Engineer: Which surface does this antibody Fv cover on its target, an HTH-like domain-containing protein from Pseudomonadota?

The target sequence: MPTKARKTWAQQLQQNYSVTIAMSCAIVGLSRCAYYYQPKLQDDSVMVSVLNAITDQHLRWGFPKYFNRIKKLGYQWNHKRVYRVYCELKLHLRVKRKKRIPPL

The starting design: VH: EVQLVQSGAEVKKPGDSLKISCKGSGYRFLVSPIGWVRQKPGKGLEWMGIIFPHDSDTRYSPSSLGQVSISVDKSISTAYLQWSSLKASDTAMYYCARIGGLGLGKDDDDNGEYWGQGTLVTVSS VL: QSVLTQPPSVSAAPGQKVTISCSGSNSDIGDKDVSWYQQLPETAPKLLIYEDDERASGIPDRFSGSKSGTSATLGITGLQTGDEADYYCGTWDGGRRYVVFGTGTKVTVL

Modelled complex:
Amino acid sequence: MPTKARKTWAQQLQQNYSVTIAMSCAIVGLSRCAYYYQPKLQDDSVMVSVLNAITDQHLRWGFPKYFNRIKKLGYQWNHKRVYRVYCELKLHLRVKRKKRIPPL
Amino acid sequence: EVQLVQSGAEVKKPGDSLKISCKGSGYRFLVSPIGWVRQKPGKGLEWMGIIFPHDSDTRYSPSSLGQVSISVDKSISTAYLQWSSLKASDTAMYYCARIGGLGLGKDDDDNGEYWGQGTLVTVSS
Amino acid sequence: QSVLTQPPSVSAAPGQKVTISCSGSNSDIGDKDVSWYQQLPETAPKLLIYEDDERASGIPDRFSGSKSGTSATLGITGLQTGDEADYYCGTWDGGRRYVVFGTGTKVTVL
């Protein structure tokens, strides 16, 4: 079984059962170091696609609404990572584009 | 246009292994999760689990956990449902779906929930 | 294991209205978007309604959805023989990546 498949299995055991990380790794035959390994480079292309799709439907939303929609859709990207991509796409520059109605 | 095309019907015996497929086309496969739904003869829809292709994160229903395996091959835009040892109680229609009612609300092609045509799996001696 | 409860069957004459209820807890219905599906005989399910009351593309306006408290409702007006099918409600929990389906309702056109 490949290391990536074993990591996925260990994570699901923890989510679906009350077991420790150490026990999950032992069950699937994975070292603790391999369990915590993260790739050096992250591919944001899917997050870009999701953010663009949401903005096409909700041009006037601010970041909190976009982030809450991403979570509602089931994506589990953290707040800082999503915010970085949001800024890289210049979406923060779209805020306050709607016309204000003056007070009476 | 968005399509989910499933592999053909299967007739198997208890103890056999099986891997059925669901190929997506007409959309960015990595962006949309694929769910699996089973329907036993004369029964309602039963959620089995879901995979997010971009990170291969998979979640199973309690009844499916440890009983089946959900996977993807990103290079051919295909999701799989796999048994190591079939039981007679696995006889059912199996659907894949681009997740349901979730209609991510963003699809250029339409309002976007798509179901495969179904794969009938019959397990009998 | 959450279950969304629907009546097993409803029936009406052509041209009449039927309604189908979908009942659950606040955590199953009240706090979540409800979808509705039509399953014609020997076919895959087809999305009718999403986000409680939004019609999917190509769905005629005689299909409608609503939600009040812990109950959701699908309405079908102008009932046609082609509407004879099984109907399911469903909910999606994005945090748990999990779907709950209703028990299903058979609509019979008399």

Analyst: It covers a helical stretch around Val46, Ser49 and Gln57, plus a helix end at Lys72 and Leu73 leading into the loop from Gly74 to Trp77. Binder residues carry H: or L: for the heavy or light chain, target residues have no prefix, and each chain is numbered sequentially. All structures and binding effects here are computed predictions, not laboratory measurements.

Engineer: How does H:P33W + H:R59P + H:G105F fare?

Analyst: It underperforms the starting design in silico. Originally, H:Pro33 grazes Tyr75, H:Arg59 hydrogen-bonds to Gln76, and the H:Gly105 backbone bonds to Gln57. The variant has no reliable pose. Two new bulky rings could crowd the interface, but no mutation can be singled out.

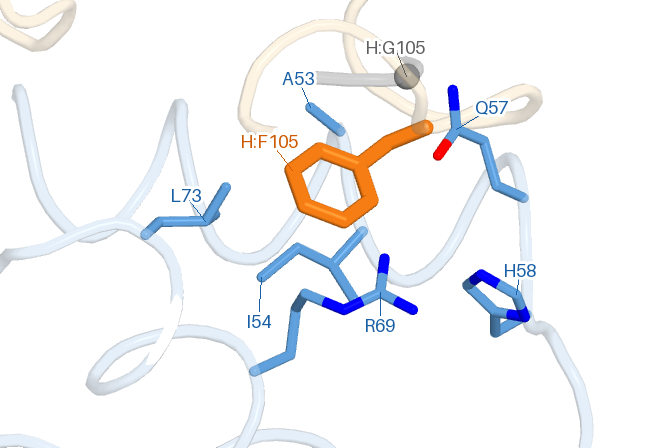
H:G105F overlaid on the earlier pose near Gln57, His58 and Arg69, with the old side chain gray, the new orange and target residues blue. Here and below, any dashes link polar atoms that lie close in one sampled model; a bond that most other predictions lack is treated as absent in the text.

Engineer: What about H:F52V + H:R59N + H:L104F?

Analyst: This is predicted to destabilize the complex, and its placement is uncertain. H:Phe52 normally rests against Gly74 and Tyr75, and H:Leu104 against Leu73. Resizing both while shortening the side chain that reaches Gln76 may spoil the fit.

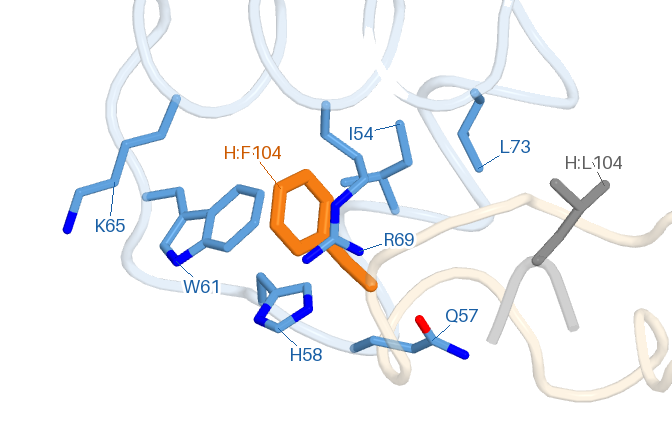
H:L104F superimposed on the earlier pose, with Gln57, Arg69 and Leu73.

Engineer: And H:R28N + H:V31M + H:F52Q?

Analyst: The trio underperforms in silico, without a dependable pose. The starting design has hydrogen bonds from H:Arg28 to Ser49 and from the H:Val31 backbone to Tyr75. Both variants replacing H:Phe52 fall behind, hinting that its ring matters, though neither isolates it.

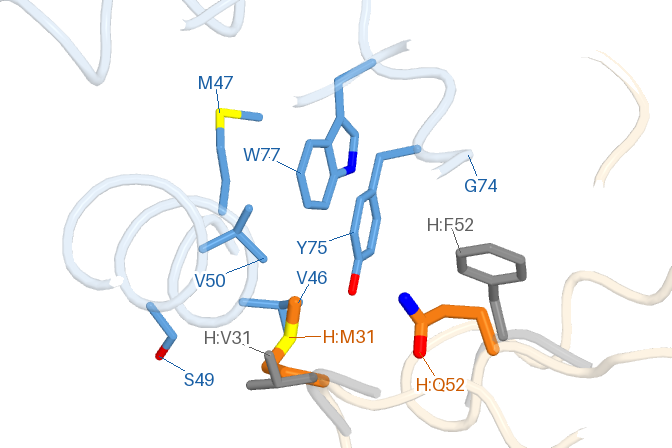
H:V31M + H:F52Q on the earlier pose, beside Val46, Ser49 and Tyr75.

Engineer: What does L:G95T do in CDR-L3?

Analyst: Predicted stability is about unchanged, so the starting design remains the incumbent, the best so far. Glycine brushes Lys71 and Gln76, threonine only Gln76, and H:Val31 gains packing on Ser49. This peripheral position seems to have room for a side chain.

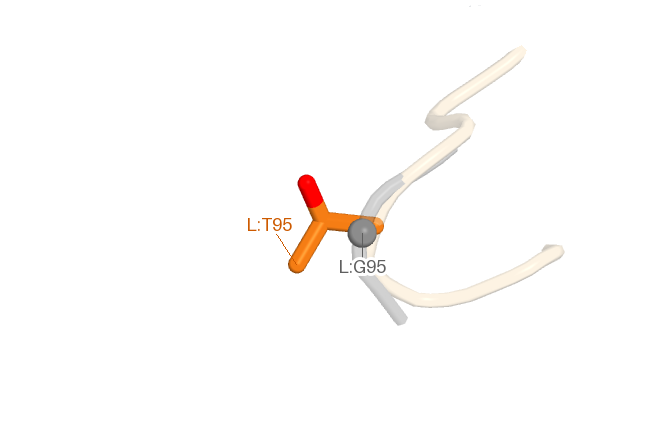
L:G95T, with no target residue near enough to draw.

Engineer: How about H:L104V + H:G105A + L:R97W?

Analyst: The combination is predicted to destabilize the complex, leaving no trustworthy pose. Besides altering CDR-H3 where it meets Leu73 and Gln57, it replaces L:Arg97, which hydrogen-bonds to the Gly74 backbone and lies against Gln76. Tryptophan may be unable to mimic that long, flexible donor, but the effects are entangled.

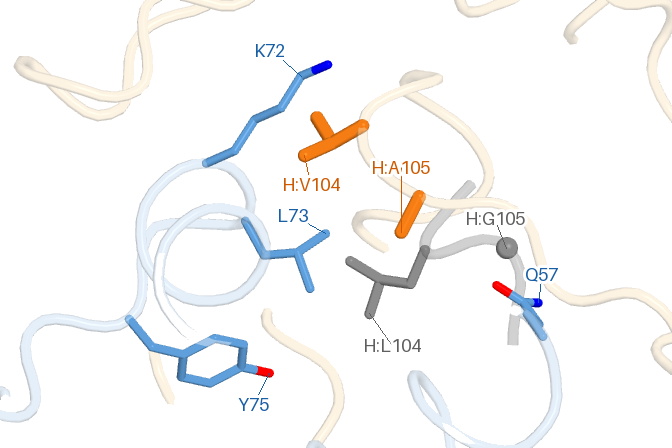
H:L104V + H:G105A placed on the earlier pose, near Gln57 and Leu73.

Engineer: What happens with L:G94R?

Analyst: It underperforms in silico. This CDR-L3 glycine lightly touches Lys71, Lys72 and Gly74, and with arginine the binder's position becomes unclear. A large cation beside two lysines could bring repulsion or crowding.

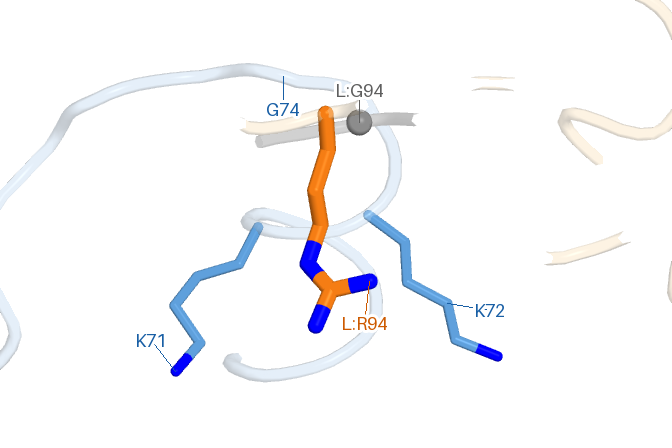
L:G94R with Lys71, Lys72 and Gly74.

Engineer: And H:D107P in CDR-H3?

Analyst: It ties with the incumbent in silico and is not kept. Aspartate skims Gln57, while proline makes no lasting contact. Elsewhere, H:Val31 gains packing on Ser49 and H:Arg59 loses its bond to Gln76. The aspartate appears dispensable.

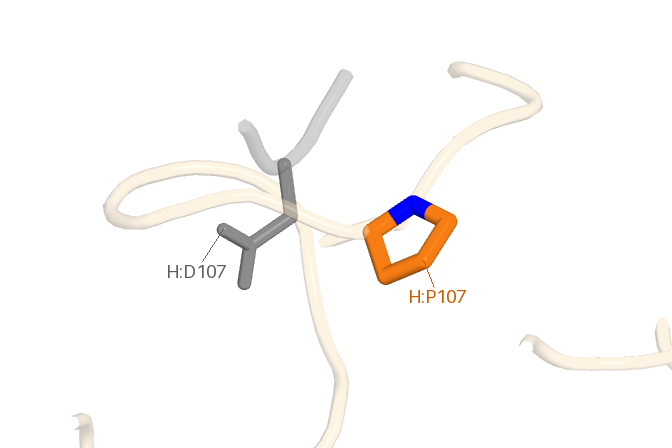
H:D107P, with no target residue within drawing range.

Engineer: Where does H:H54D land?

Analyst: Destabilization is predicted. In CDR-H2, the histidine ring nestles against Val46, Tyr75 and Trp77, whereas aspartate yields no convincing pose. A short, charged side chain probably covers that hydrophobic patch poorly and is costly to bury.

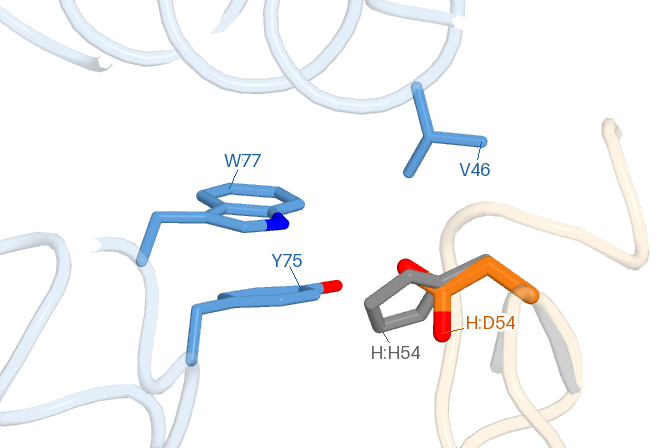
H:H54D laid onto the earlier pose, facing Val46, Tyr75 and Trp77.

Engineer: What about L:W92D?

Analyst: This variant underperforms in silico and cannot be placed reliably. The CDR-L3 tryptophan both hydrogen-bonds to the Lys72 backbone and packs against Leu73. Aspartate offers neither a ring NH nor a broad nonpolar face, which likely outweighs any attraction to the lysine.

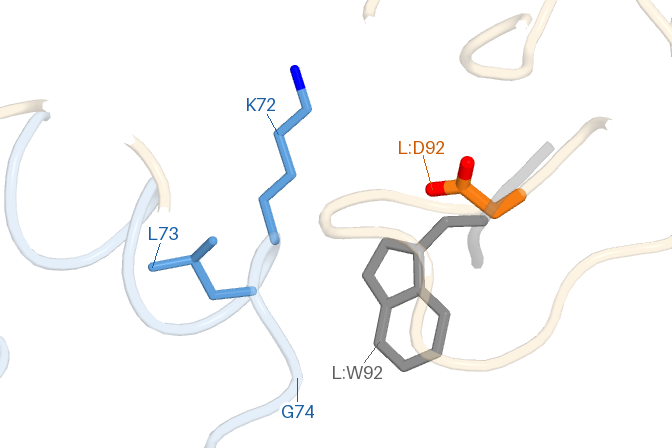
L:W92D on the earlier pose, next to Lys72, Leu73 and Gly74.

Engineer: How does H:G105A do alone?

Analyst: Essentially no change is predicted, and the incumbent stays. The glycine's backbone bond to Gln57 disappears and alanine finds no regular partner, so that bond seems expendable. This shifts suspicion in the earlier triple toward H:L104V or L:R97W.

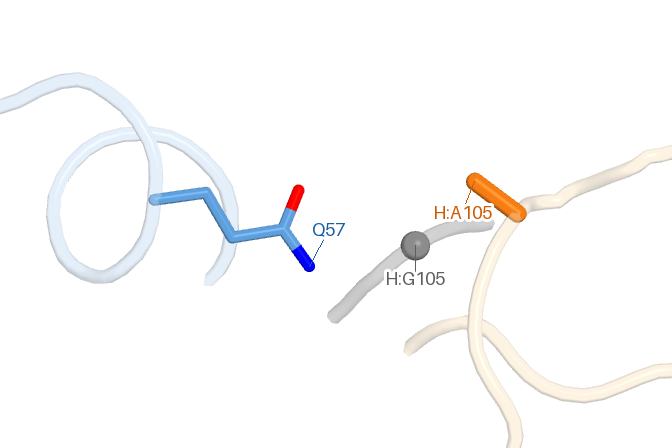
H:G105A beside Gln57.

Engineer: And L:G94K?

Analyst: Lysine, like arginine, is predicted to destabilize the complex, with no settled pose. Both put a long positive side chain where glycine sits near Lys71 and Lys72. Charge, bulk and lost backbone flexibility all remain possible causes.

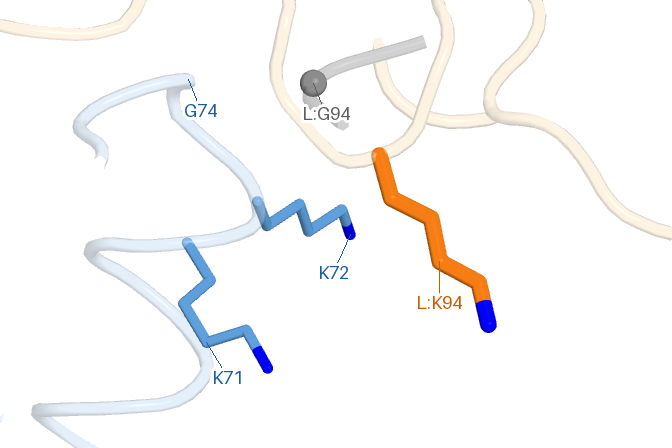
L:G94K superimposed on the earlier pose, with Lys71, Lys72 and Gly74.

Engineer: What comes of H:L30A in CDR-H1?

Analyst: It outperforms the incumbent in silico and is carried forward. Leucine and alanine both just brush Val46, but H:Arg28 gains a hydrogen bond to the Ser45 backbone and H:Val31 packs on Ser49. The smaller residue may let the loop settle against the helix. That H:Val31 contact also appears in neutral variants, so it is unlikely to be the whole explanation.

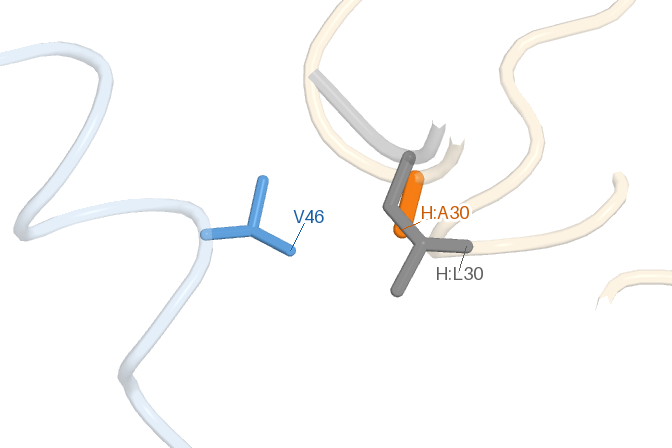
H:L30A next to Val46.

Engineer: On that background, what does H:F52M + H:H54R + H:G100S do?

Analyst: It underperforms by a wide margin in silico, with no credible pose. Both rings flanking Tyr75 give way to flexible chains, and a glycine grazing Leu73 gains a side chain. Loss of ring packing fits the earlier results, although the individual shares are unknown.

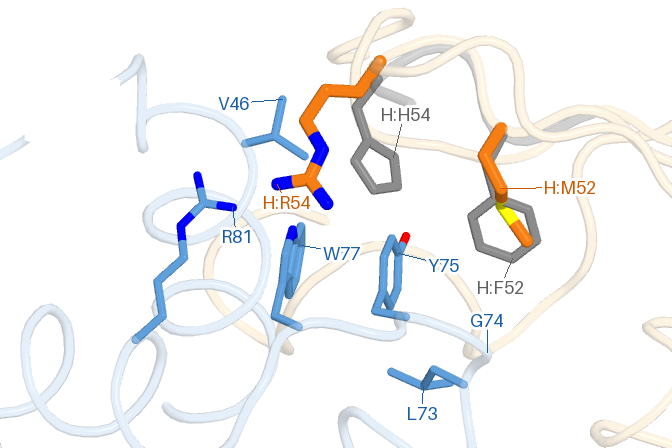
H:H54R + H:F52M overlaid on the earlier pose, around Val46, Tyr75 and Trp77.

Engineer: How about H:L102F?

Analyst: The mutation is predicted to destabilize the complex. In the incumbent, this CDR-H3 leucine packs against Val50 and Ala53, whereas phenylalanine only glances off Leu73. Both are hydrophobic, so shape probably decides, with the rigid ring fitting the helix less well.

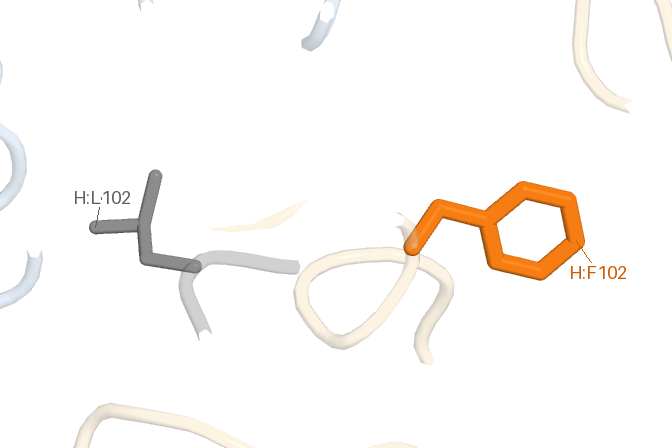
H:L102F with the old binder laid onto the new pose and no target residue close enough to show.

Engineer: And L:R97Q?

Analyst: A large destabilization is predicted, and the pose becomes unreliable. Arginine bonds to the Gly74 backbone while lying along Gln76. Glutamine can donate hydrogen bonds too, but it is shorter and uncharged, suggesting that reach or the guanidinium group matters.

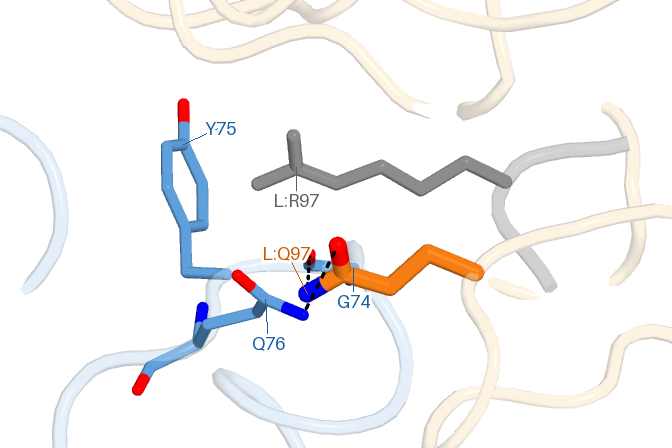
L:R97Q with Gly74, Tyr75 and Gln76.

Engineer: What does H:I99L + L:G95E + L:V99F give?

Analyst: Together they outperform the incumbent in silico, and all are kept. Neither position 99 contacts the target consistently, before or after, and L:Glu95 brushes Lys71 and Gln76 as glycine does. However, L:Trp92 gains a hydrogen bond to the Leu73 backbone. Internal repacking may adjust the loops, and glutamate may suit the nearby lysine, but no single mutation earns the credit.

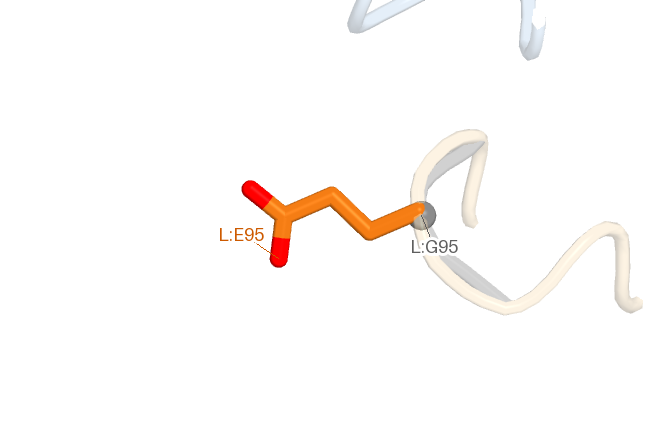
L:G95E, with no target residue near enough to appear.

Engineer: What about H:G103K in CDR-H3?

Analyst: It is predicted to stabilize the complex and becomes the incumbent. Glycine skims Leu73, while lysine packs against Gln57, a contact that H:Lys106 gives up. The long side chain may reach the helix more comfortably from here, though this exchange does not fully explain the gain.

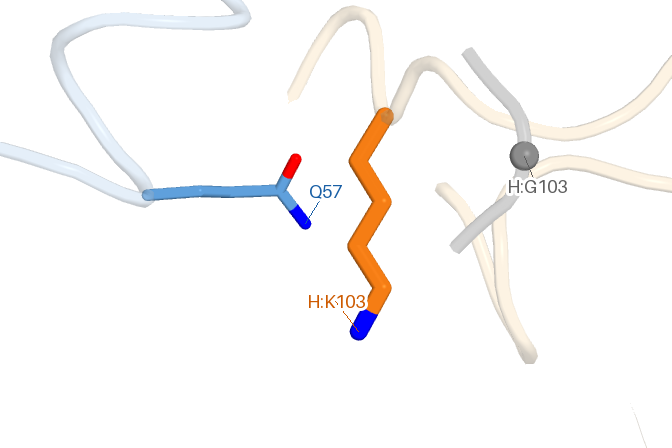
H:G103K near Gln57, with the old binder laid onto the new pose.

Engineer: Which design comes out best overall?

Analyst: The one carrying H:L30A + H:I99L + H:G103K + L:G95E + L:V99F. It far outperforms the start in silico, although its predicted interface is only moderately confident.

Its sequence: VH: EVQLVQSGAEVKKPGDSLKISCKGSGYRFAVSPIGWVRQKPGKGLEWMGIIFPHDSDTRYSPSSLGQVSISVDKSISTAYLQWSSLKASDTAMYYCARLGGLKLGKDDDDNGEYWGQGTLVTVSS VL: QSVLTQPPSVSAAPGQKVTISCSGSNSDIGDKDVSWYQQLPETAPKLLIYEDDERASGIPDRFSGSKSGTSATLGITGLQTGDEADYYCGTWDGERRYFVFGTGTKVTVL

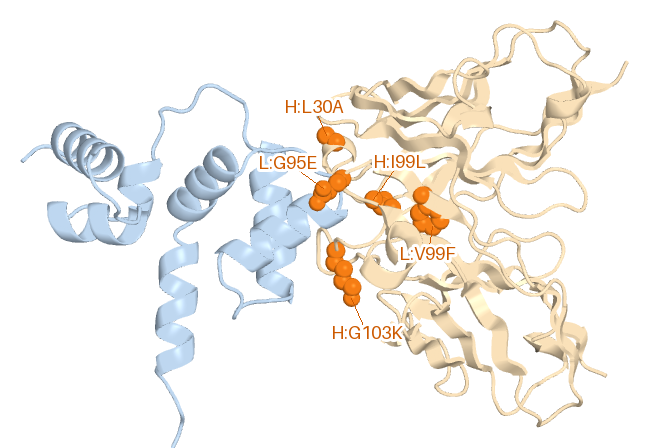
The whole final complex, with the target pale blue, the binder pale orange and side chains that differ from the start as orange spheres.

Engineer: So what does this target want from a binder?

Analyst: The predictions favor rings around the Tyr75 loop: H:His54 against Val46, Tyr75 and Trp77, and probably H:Phe52 against Gly74 and Tyr75. They favor hydrogen-bond donors for the exposed backbone, with L:Trp92 reaching Lys72 and Leu73, and L:Arg97 reaching Gly74. H:Leu102 supplies aliphatic packing on Val50, Leu73 and Tyr75. The salt bridge from L:Asp33 to Lys72 persists, though no variant probes it.

Along the helix, they favor a small residue at H:30, alongside H:Arg28 bonding to Ser45 and H:Val31 packing on Val46 and Ser49, and a lysine at H:103 against Gln57. They disfavor aspartate at H:54 or L:92, glutamine at L:97, phenylalanine at H:102, and long cations at L:94. The predicted gains come from changing residues with little or no target contact while keeping the central anchors intact.